# Reshaping a minibinder for a phosphatase-like domain, one variant at a time

The surface this binder covers is a patchwork of loops and helices, with a stretch of exposed backbone, a methionine-rich hydrophobic patch and a pair of arginines. It belongs to the phosphatase-like domain of a beta-lactamase hydrolase-like protein from Gammaproteobacteria. An 88-residue minibinder meets it mainly through three β-strands and an adjoining loop.

Target sequence: MKHLHQNIHVGGQITAQDFDALAQAGIKVIINNRPDGEEPGQLSHADATKLAEERGMEYHYLPMANGQPLPESTVHDFKEVLDATTDPIFIHCRSGMRSTVIWALGQIPAGSITVDEAISKAKDAGIPLDNVRAMLESVVPA

Starting binder: MVLIFFEFDTPDGISLAIIIYRRKTDDGKKEYSFSLVVSKKDGNRIVYSEIEPSKSLTKKEAKEAVKKILEKFGVPDAVFDLFDDDDS

Here is the predicted structure of the unmutated complex.
């Protein structure tokens, strides 16, 4: 788990064994952007929901499927979860890259963060976004 | 603007993330740009980007560019059927 920005932390795929550590770190909200069934033995969102709720954490399943366009509703719903709390949040997918891009695509048009800041925060969290600067610039308000 | 991701592992321990950005031009054409992140299991990232703002890629050209890079890294051809033809 790496700190991304403000109350937001990012990481890759979690297992059932990670939930006690997430709770002990003070995580209150989990956002999962990885569809079920991408790899053998992947923790299902249904099981992950139960594990989170047993520990007093909210769990949000907002999948971004391989090879499918990212729905605008996914970016919107993701941002709404972030806006609803200042409690510590953990966002994840397979590597954290999908989750970080979805975060940036909600924050940049809202004016909450610049393209340079988003790339810098992602880099500090170990997620390289330099190569998609042109994409991120395309969502800056006119 | 449309964003498409492909993330997968190879059996040889190479991780790939392909980021495809599609926009519609004023004359109605669909232009594609893409970025590829290649990682080894040891956390070393190799970043490869094919973004040319002054150049349009058709869907076929984008698929061929992605296929060429994937072949360089020994990745199977299965990725191509994931492109969406419809603009909703």
């Amino acid at each position: 788990m790496k700190h991304l920005h403000q109350n937001i932390h990012v990481g890759g795929q979690i297992t059932a064994q990670d939930f006690d550590a997430l709770a002990q770190a003070g995580i209150k909200v989990i956002i999962n952007n990885r569809p079920d069934g991408e790899e053998p033995g992947q923790l299902s969102h249904a099981d992950a929901t139960k594990l989170a709720e047993e520990r007093g954490m909210e769990y949000h399943y907002l999948p971004m499927a391989n090879g499918q366009p990212l729905p605008e509703s996914t970016v919107h719903d993701f941002k709404e979860v972030l806006d609803a709390t200042t409690d510590p949040i953990f966002i994840h997918c397979r590597s954290g890259m999908r989750s970080t891009v979805i975060w940036a695509l909600g924050q940049i048009p809202a004016g909450s963060i610049t393209v340079d800041e988003a790339i810098s925060k992602a880099k500090d969290a170990g997620i390289p976004l330099d190569n998609v600067r042109a994409m991120l610039e395309s969502v800056v308000p006119a | 603007m449309v964003l498409i991701f492909f993330e997968f592992d190879t059996p040889d321990g190479i991780s790939l993330a392909i980021i495809i950005y599609r926009r519609k031009t004023d004359d109605g054409k669909k232009e594609y740009s893409f970025s590829l992140v290649v990682s080894k299991k040891d956390g070393n990232r190799i970043v490869y980007s094919e973004i040319e703002p002054s150049k349009s890629l058709t869907k076929k050209e984008a698929k061929e560019a992605v296929k060429k890079i994937l072949e360089k890294f020994g990745v199977p051809d299965a990725v191509f059927d994931l492109f969406d033809d419809d603009d909703s």

The structures and binding effects here, though plausible, are only predictions. Each variant is built on and compared with the best design so far, called the template. Changes always refer to the binder.

## 1. Glu7Ser + Tyr48Phe

Following Glu7Ser + Tyr48Phe, the complex is predicted to be less stable. In the template, Glu7 on the first strand forms a salt bridge with target Arg98 and a hydrogen bond with target Ser95, while loop residue Tyr48 only grazes target Asn131. The variant cannot be placed reliably, but the loss of the acid is a reasonable suspect.

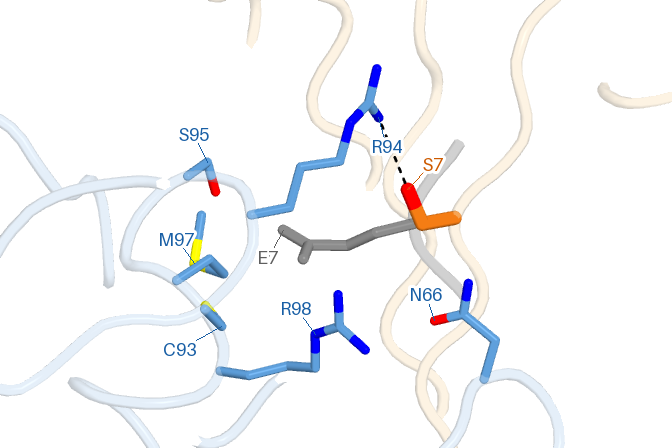
Glu7Ser beside target Arg94, Ser95 and Arg98, with the old side chain gray, the new one orange and target residues blue. Each close-up shows one of several predicted models, with close polar atoms joined by dashes; only those that persist from model to model count as bonds in the text.

## 2. Met1Glu + Glu7Leu + Leu36Trp + Ile51Val

Predicted engagement of the target by this variant wanes, and its position is again uncertain. Binder Met1, Leu36 and Ile51 only brush the target in the template. Leucine at position 7 cannot pair with an arginine, which may matter more, though the changes are not separated.

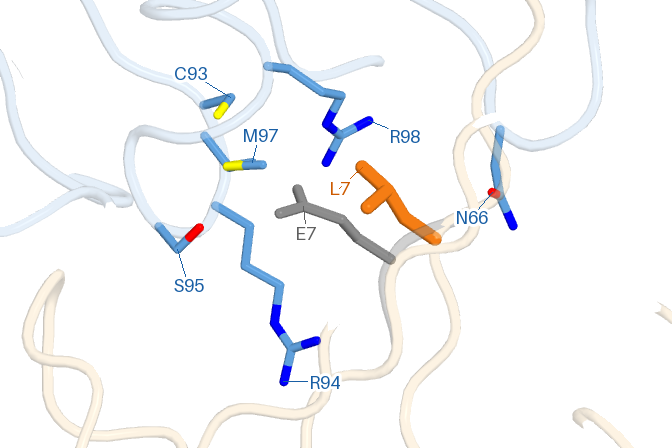
Glu7Leu with target Asn66, Arg94, Ser95 and Arg98.

## 3. Val2Ile + Phe6Asn + Phe8Tyr + Leu82Asn

This complex is likely about as tight as the template's. Ile2 rests on target Pro69 as valine does, and Tyr8 makes no lasting contact. Asn6 and Asn82 hydrogen-bond to the backbone of target Gly67, and Asn82 also to target Gln68. Such bonds may merely replace bonds to water. The starting design remains the template.

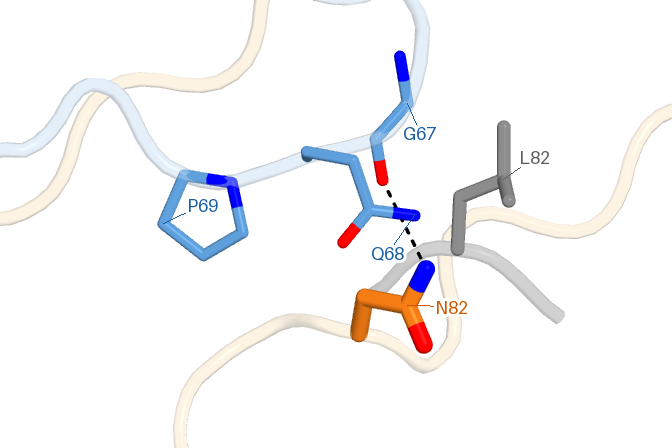
Leu82Asn near target Gly67, Gln68 and Pro69, with the old binder laid onto the new pose.

## 4. Leu3Ala + Phe5Arg + Leu36Met + Arg45Asp

After these changes, the modelled complex is far less stable, with no dependable arrangement. In the template, Leu3 lies against target Met64, Leu70 and Met135, Phe5 against target Met64, Met97 and Arg98, and Arg45 against target Pro128. Removing both first-strand hydrophobes while putting a positive charge near target Arg98 could explain much of the drop.

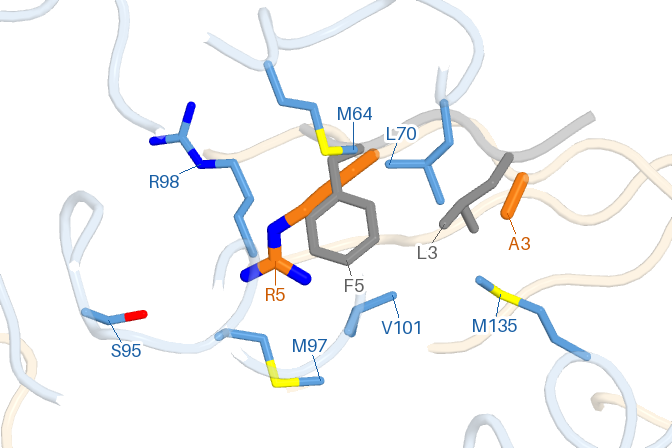
Phe5Arg and Leu3Ala among target Met64, Leu70, Met97, Arg98 and Met135.

## 5. Tyr21Phe

Computed engagement by the Tyr21Phe variant is essentially unchanged, and the template stays. Either ring sits against target Met135 from the second strand, so the hydroxyl appears dispensable.

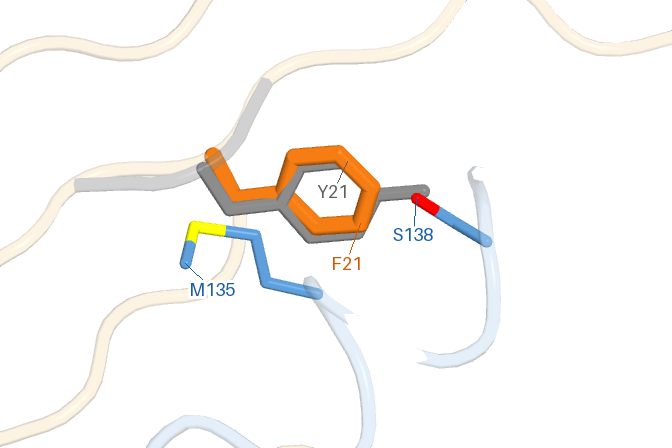
Tyr21Phe next to target Met135 and Ser138.

## 6. Phe6Ile

The complex bearing Phe6Ile is likely no different in strength, so the change is not kept. The ring lies over target Gly67, whereas isoleucine just skims it and target Asn66. Together with the asparagine in variant 3, this suggests a tolerant position.

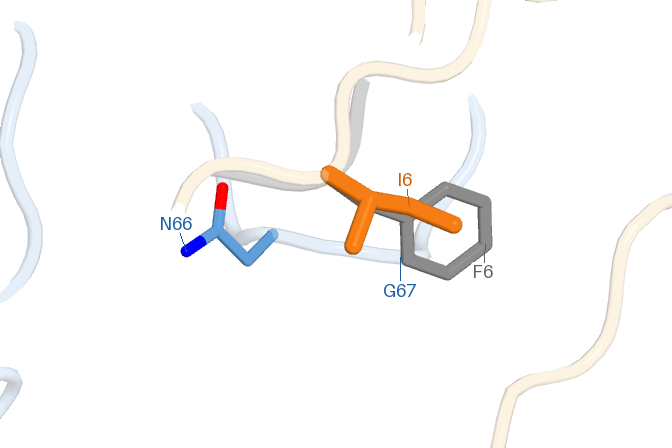
Phe6Ile beside target Asn66 and Gly67.

## 7. Leu3Arg

Following Leu3Arg, the complex is expected to be less stable. Leucine nestles among target Met64, Leu70 and Met135, and its backbone hydrogen-bonds to that of target Leu70. With arginine, no trustworthy placement emerges, probably because burying a charge among these greasy side chains is costly.

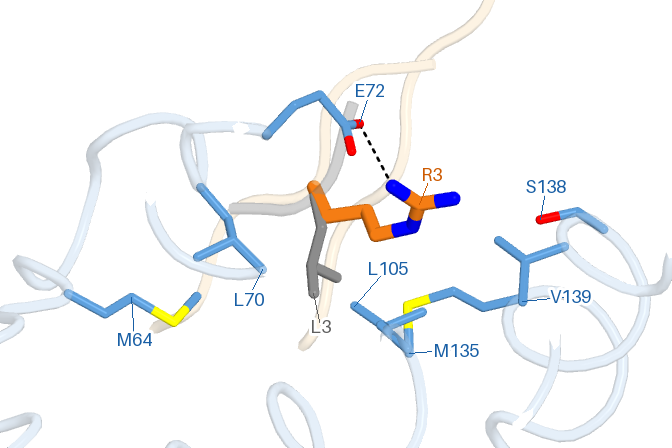
Leu3Arg with target Met64, Leu70, Leu105 and Met135.

## 8. Met1Leu

Predicted engagement by the Met1Leu variant holds steady. The binder's terminal methionine brushes target Leu105, Ser138 and Val139, while leucine settles against target Met135. The closer contact brings no clear benefit, and the template keeps methionine.

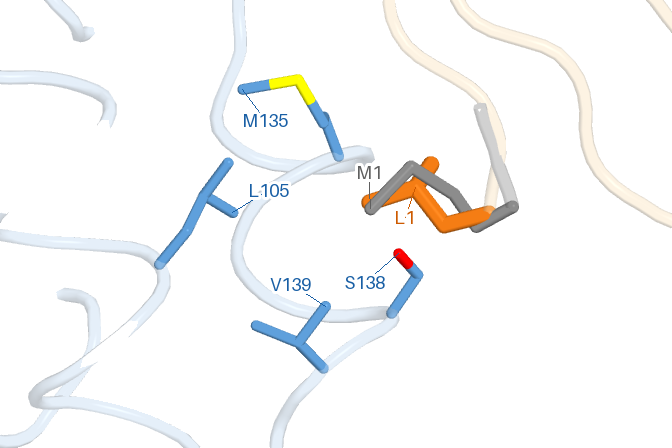
Met1Leu near target Leu105, Met135, Ser138 and Val139.

## 9. Phe5Gln + Ala17Ser + Ser35Arg + Leu82Lys

This complex is likely much looser than the template's, and its geometry is unresolved. Binder Ala17 and Leu82 have little or no contact to lose, but Ser35 hydrogen-bonds to target Asn131, and Phe5 covers target Met64 and Met97. As in variant 4, a large drop accompanies a polar replacement for that ring, without proving it responsible.

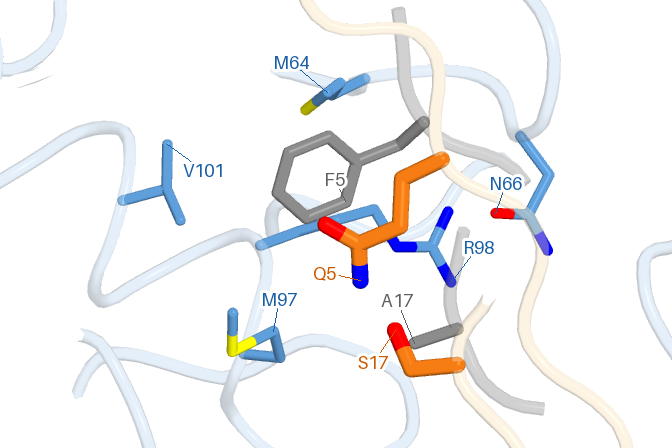
Phe5Gln and Ala17Ser with target Met64, Asn66, Met97 and Arg98.

## 10. Ala17Glu

Following Ala17Glu, the complex is predicted to be more stable, and this becomes the template. Alanine hardly reaches target Met97 from the second strand, whereas glutamate extends to hydrogen-bond with target Ser95. Binder Glu7 gives up its own bond to that serine and sits near the like-charged target Glu38, while binder Leu36 gains a backbone bond to target Asn131. The new acid plausibly suits a site flanked by target Arg94 and Arg98.

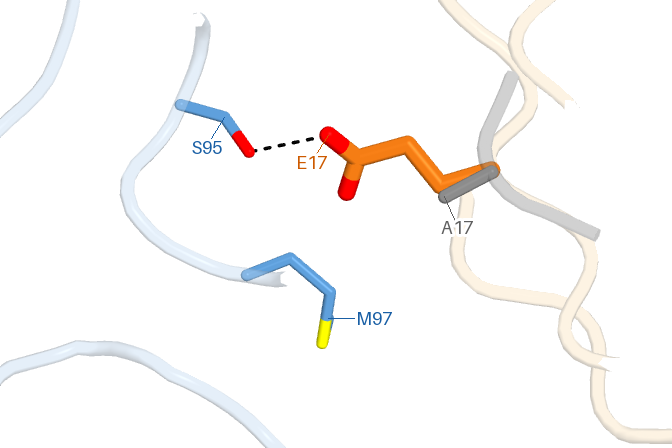
Ala17Glu beside target Ser95 and Met97.

## 11. Ile19Leu + Asp81Met

Modelled engagement by this variant weakens. On the second strand, Ile19 touches target Val132, but leucine leans toward target Val101. Met81 loses the aspartate's faint contact with target Gly67. Binder Val37 also leaves target Met97, and the Leu36 backbone bond disappears, hinting that the sheet fits less snugly.

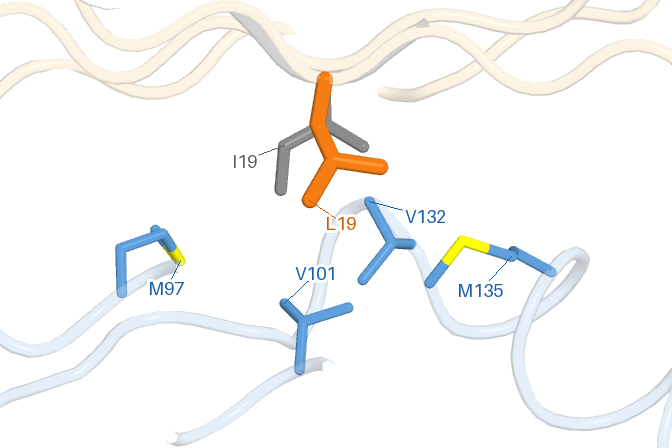
Ile19Leu among target Met97, Val101, Val132 and Met135.

## 12. Ile4Trp + Tyr48Phe

The complex bearing Ile4Trp + Tyr48Phe is likely tighter, and both changes join the template. Trp4 lies along target Gly67, Gln68 and Pro69 as isoleucine does, perhaps covering them better with its broad ring. Position 48 keeps a backbone bond to target Asn131, while binder Ser35 loses a bond to that residue. Neither change can claim the gain alone, though accepting Phe48 here adds to the suspicion around Glu7Ser in variant 1.

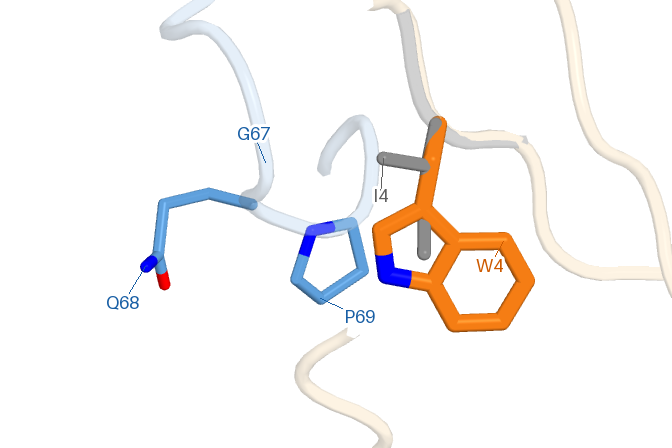
Ile4Trp against target Gly67, Gln68 and Pro69.

## 13. Phe5Asn

With Phe5Asn, the computed complex is less stable. Asparagine keeps the backbone bond to target Gly67 and the contact with target Arg98, and adds a hydrogen bond to target Asn66. However, it abandons target Met64 and Met97. This single change suggests that a polar bond cannot replace the ring's hydrophobic coverage.

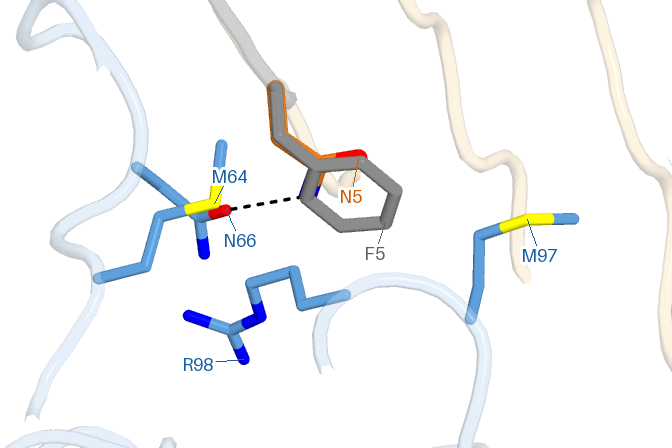
Phe5Asn with target Met64, Asn66, Met97 and Arg98.

## 14. Leu3Ile + Ser15Glu + Val37Tyr + Asp85Pro

Predicted engagement by this variant strengthens, and it becomes the template. Ile3 keeps leucine's contacts with target Leu70 and Met135 and also reaches target Leu105. Glu15 turns serine's hydrogen bond with target Arg94 into a salt bridge.

On the third strand, Tyr37 retains valine's contacts with target Met97 and Pro128 and adds a hydrogen bond to the proline's backbone. Pro85 meets target Pro69, where aspartate has no stable contact. Meanwhile, binder Phe5 trades target Met97 for Val101. Any of the changes could contribute to the gain.

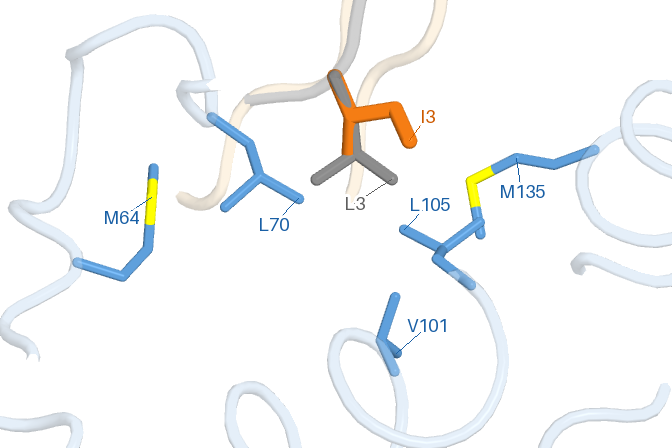
Leu3Ile among target Met64, Leu70, Val101, Leu105 and Met135.

## 15. Lys41Phe

The complex bearing Lys41Phe is likely far looser than the template's. Neither side chain at this loop position makes lasting contact with the target. Elsewhere, binder Phe83 and Pro85 leave target Pro69, but the contacts do not explain so large a drop.

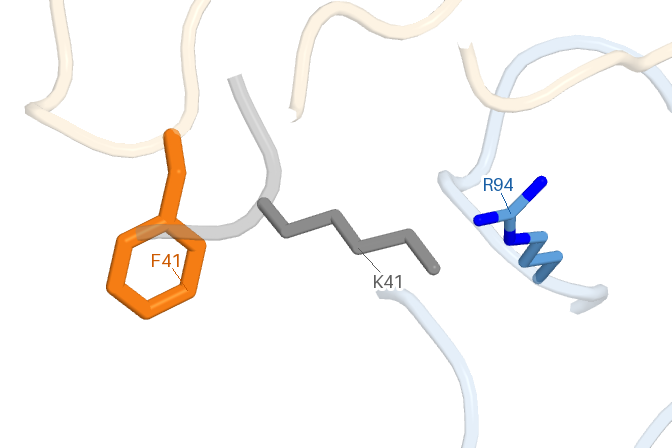
Lys41Phe with target Arg94.

## 16. Val2Glu + Phe5Leu + Asp9Asn + Tyr37Gln

Following these changes, the complex is expected to be much less stable. Glu2 lets go of target Pro69, as do binder Phe83 and Pro85. Leu5 no longer reaches target Met64 or Val101, and Asn9 forfeits the salt bridge with target Arg94. Gln37 still touches target Pro128 but loses the hydrogen bond there and the contact with target Met97. The losses probably add up.

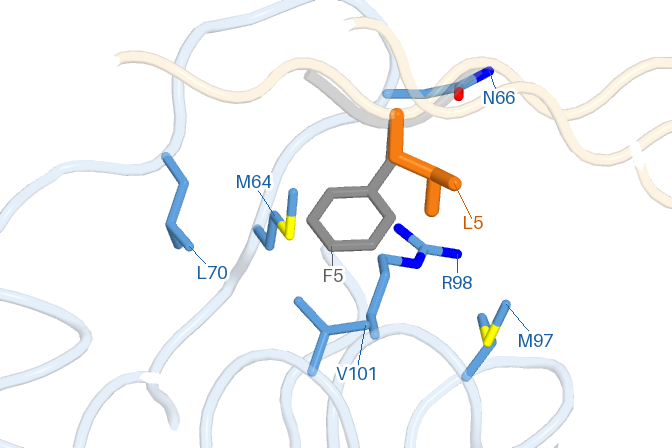
Phe5Leu with target Met64, Met97, Arg98 and Val101.

## 17. Glu15Gln + Ser35Ala + Ser39Ala + Phe80Tyr

Computed engagement by this variant declines. Gln15 still hydrogen-bonds to target Arg94 but cannot form a salt bridge, and Ala35 touches target Asn131 without serine's bond to its backbone. Binder positions 39 and 80 have no stable contact before or after, so the two polar losses are the likelier causes.

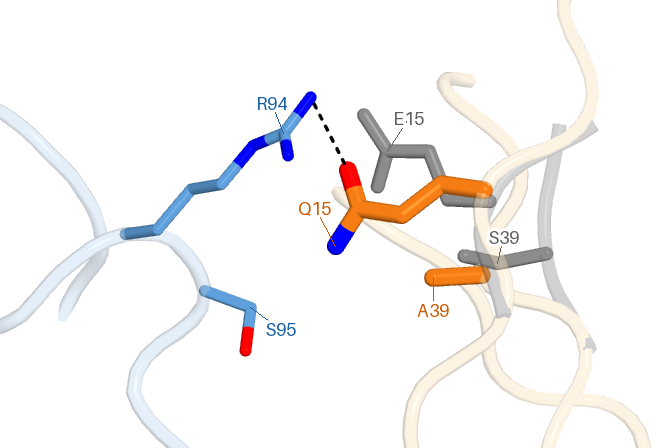
Glu15Gln and Ser39Ala near target Arg94 and Ser95.

## 18. Phe8Ala

The complex bearing Phe8Ala is likely looser. Neither side chain stays in contact with the target, although binder Glu7 eases away from target Asn66, and binder Pro85 from target Pro69. Since tyrosine is tolerated here in variant 3, a ring may support the binder's own fold, but the contacts cannot settle this.

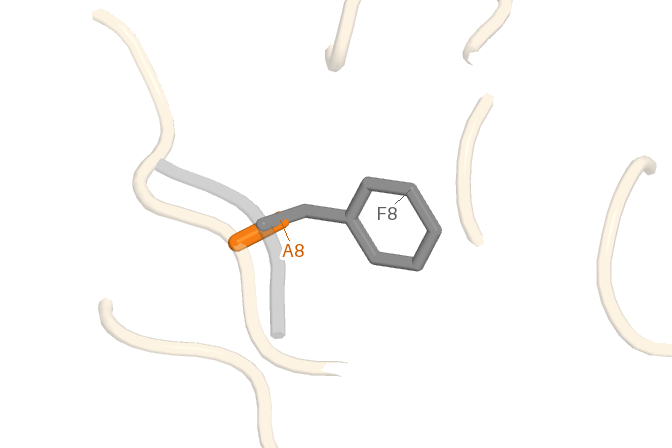
Phe8Ala, with no target residue close enough to be drawn.

## What this target wants

The best design is variant 14, which carries Leu3Ile + Ile4Trp + Ser15Glu + Ala17Glu + Val37Tyr + Tyr48Phe + Asp85Pro. It is predicted to bind far better than the starting design, and its interface is modelled with confidence.

Final binder: MVIWFFEFDTPDGIELEIIIYRRKTDDGKKEYSFSLYVSKKDGNRIVFSEIEPSKSLTKKEAKEAVKKILEKFGVPDAVFDLFDPDDS

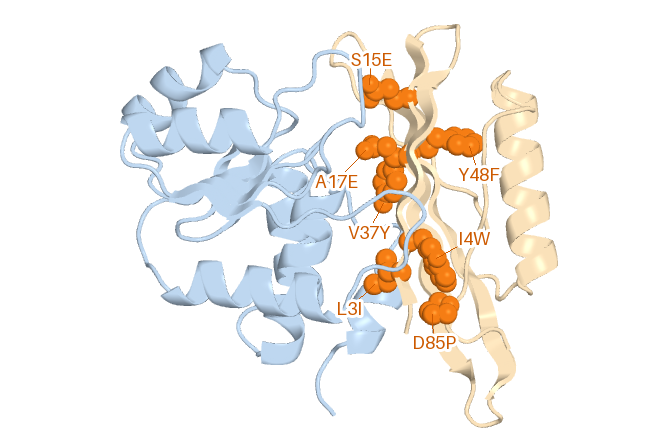
The whole final complex, with the target pale blue, the binder pale orange and the side chains that differ from the start as orange spheres.

The predictions favor a first strand that bonds backbone to backbone with target Gly67 and Leu70. Along it, binder position 3 suits a branched hydrophobe facing target Leu70 and Met135, and position 5 suits phenylalanine against target Met64, Arg98 and Val101. Nonpolar side chains at binder positions 2, 4, 83 and 85 gather around target Pro69.

Around target Arg94, Ser95 and Arg98, the predictions favor acids at binder positions 7, 9, 15 and 17, with the cleanest evidence for Glu17. Binder Ile19 and Tyr37 cover target Met97, while Tyr37 and Ser35 offer hydroxyls to the backbone of target Pro128 and Asn131. Binder positions 1, 6 and 21 tolerate the single changes tried.

The models argue against placing charge in the hydrophobic patch, shrinking binder Phe5 or making it polar, and neutralizing the acids. They also discourage treating residues outside the interface as free to change, since replacing binder Phe8 with alanine or Lys41 with phenylalanine weakens predicted binding.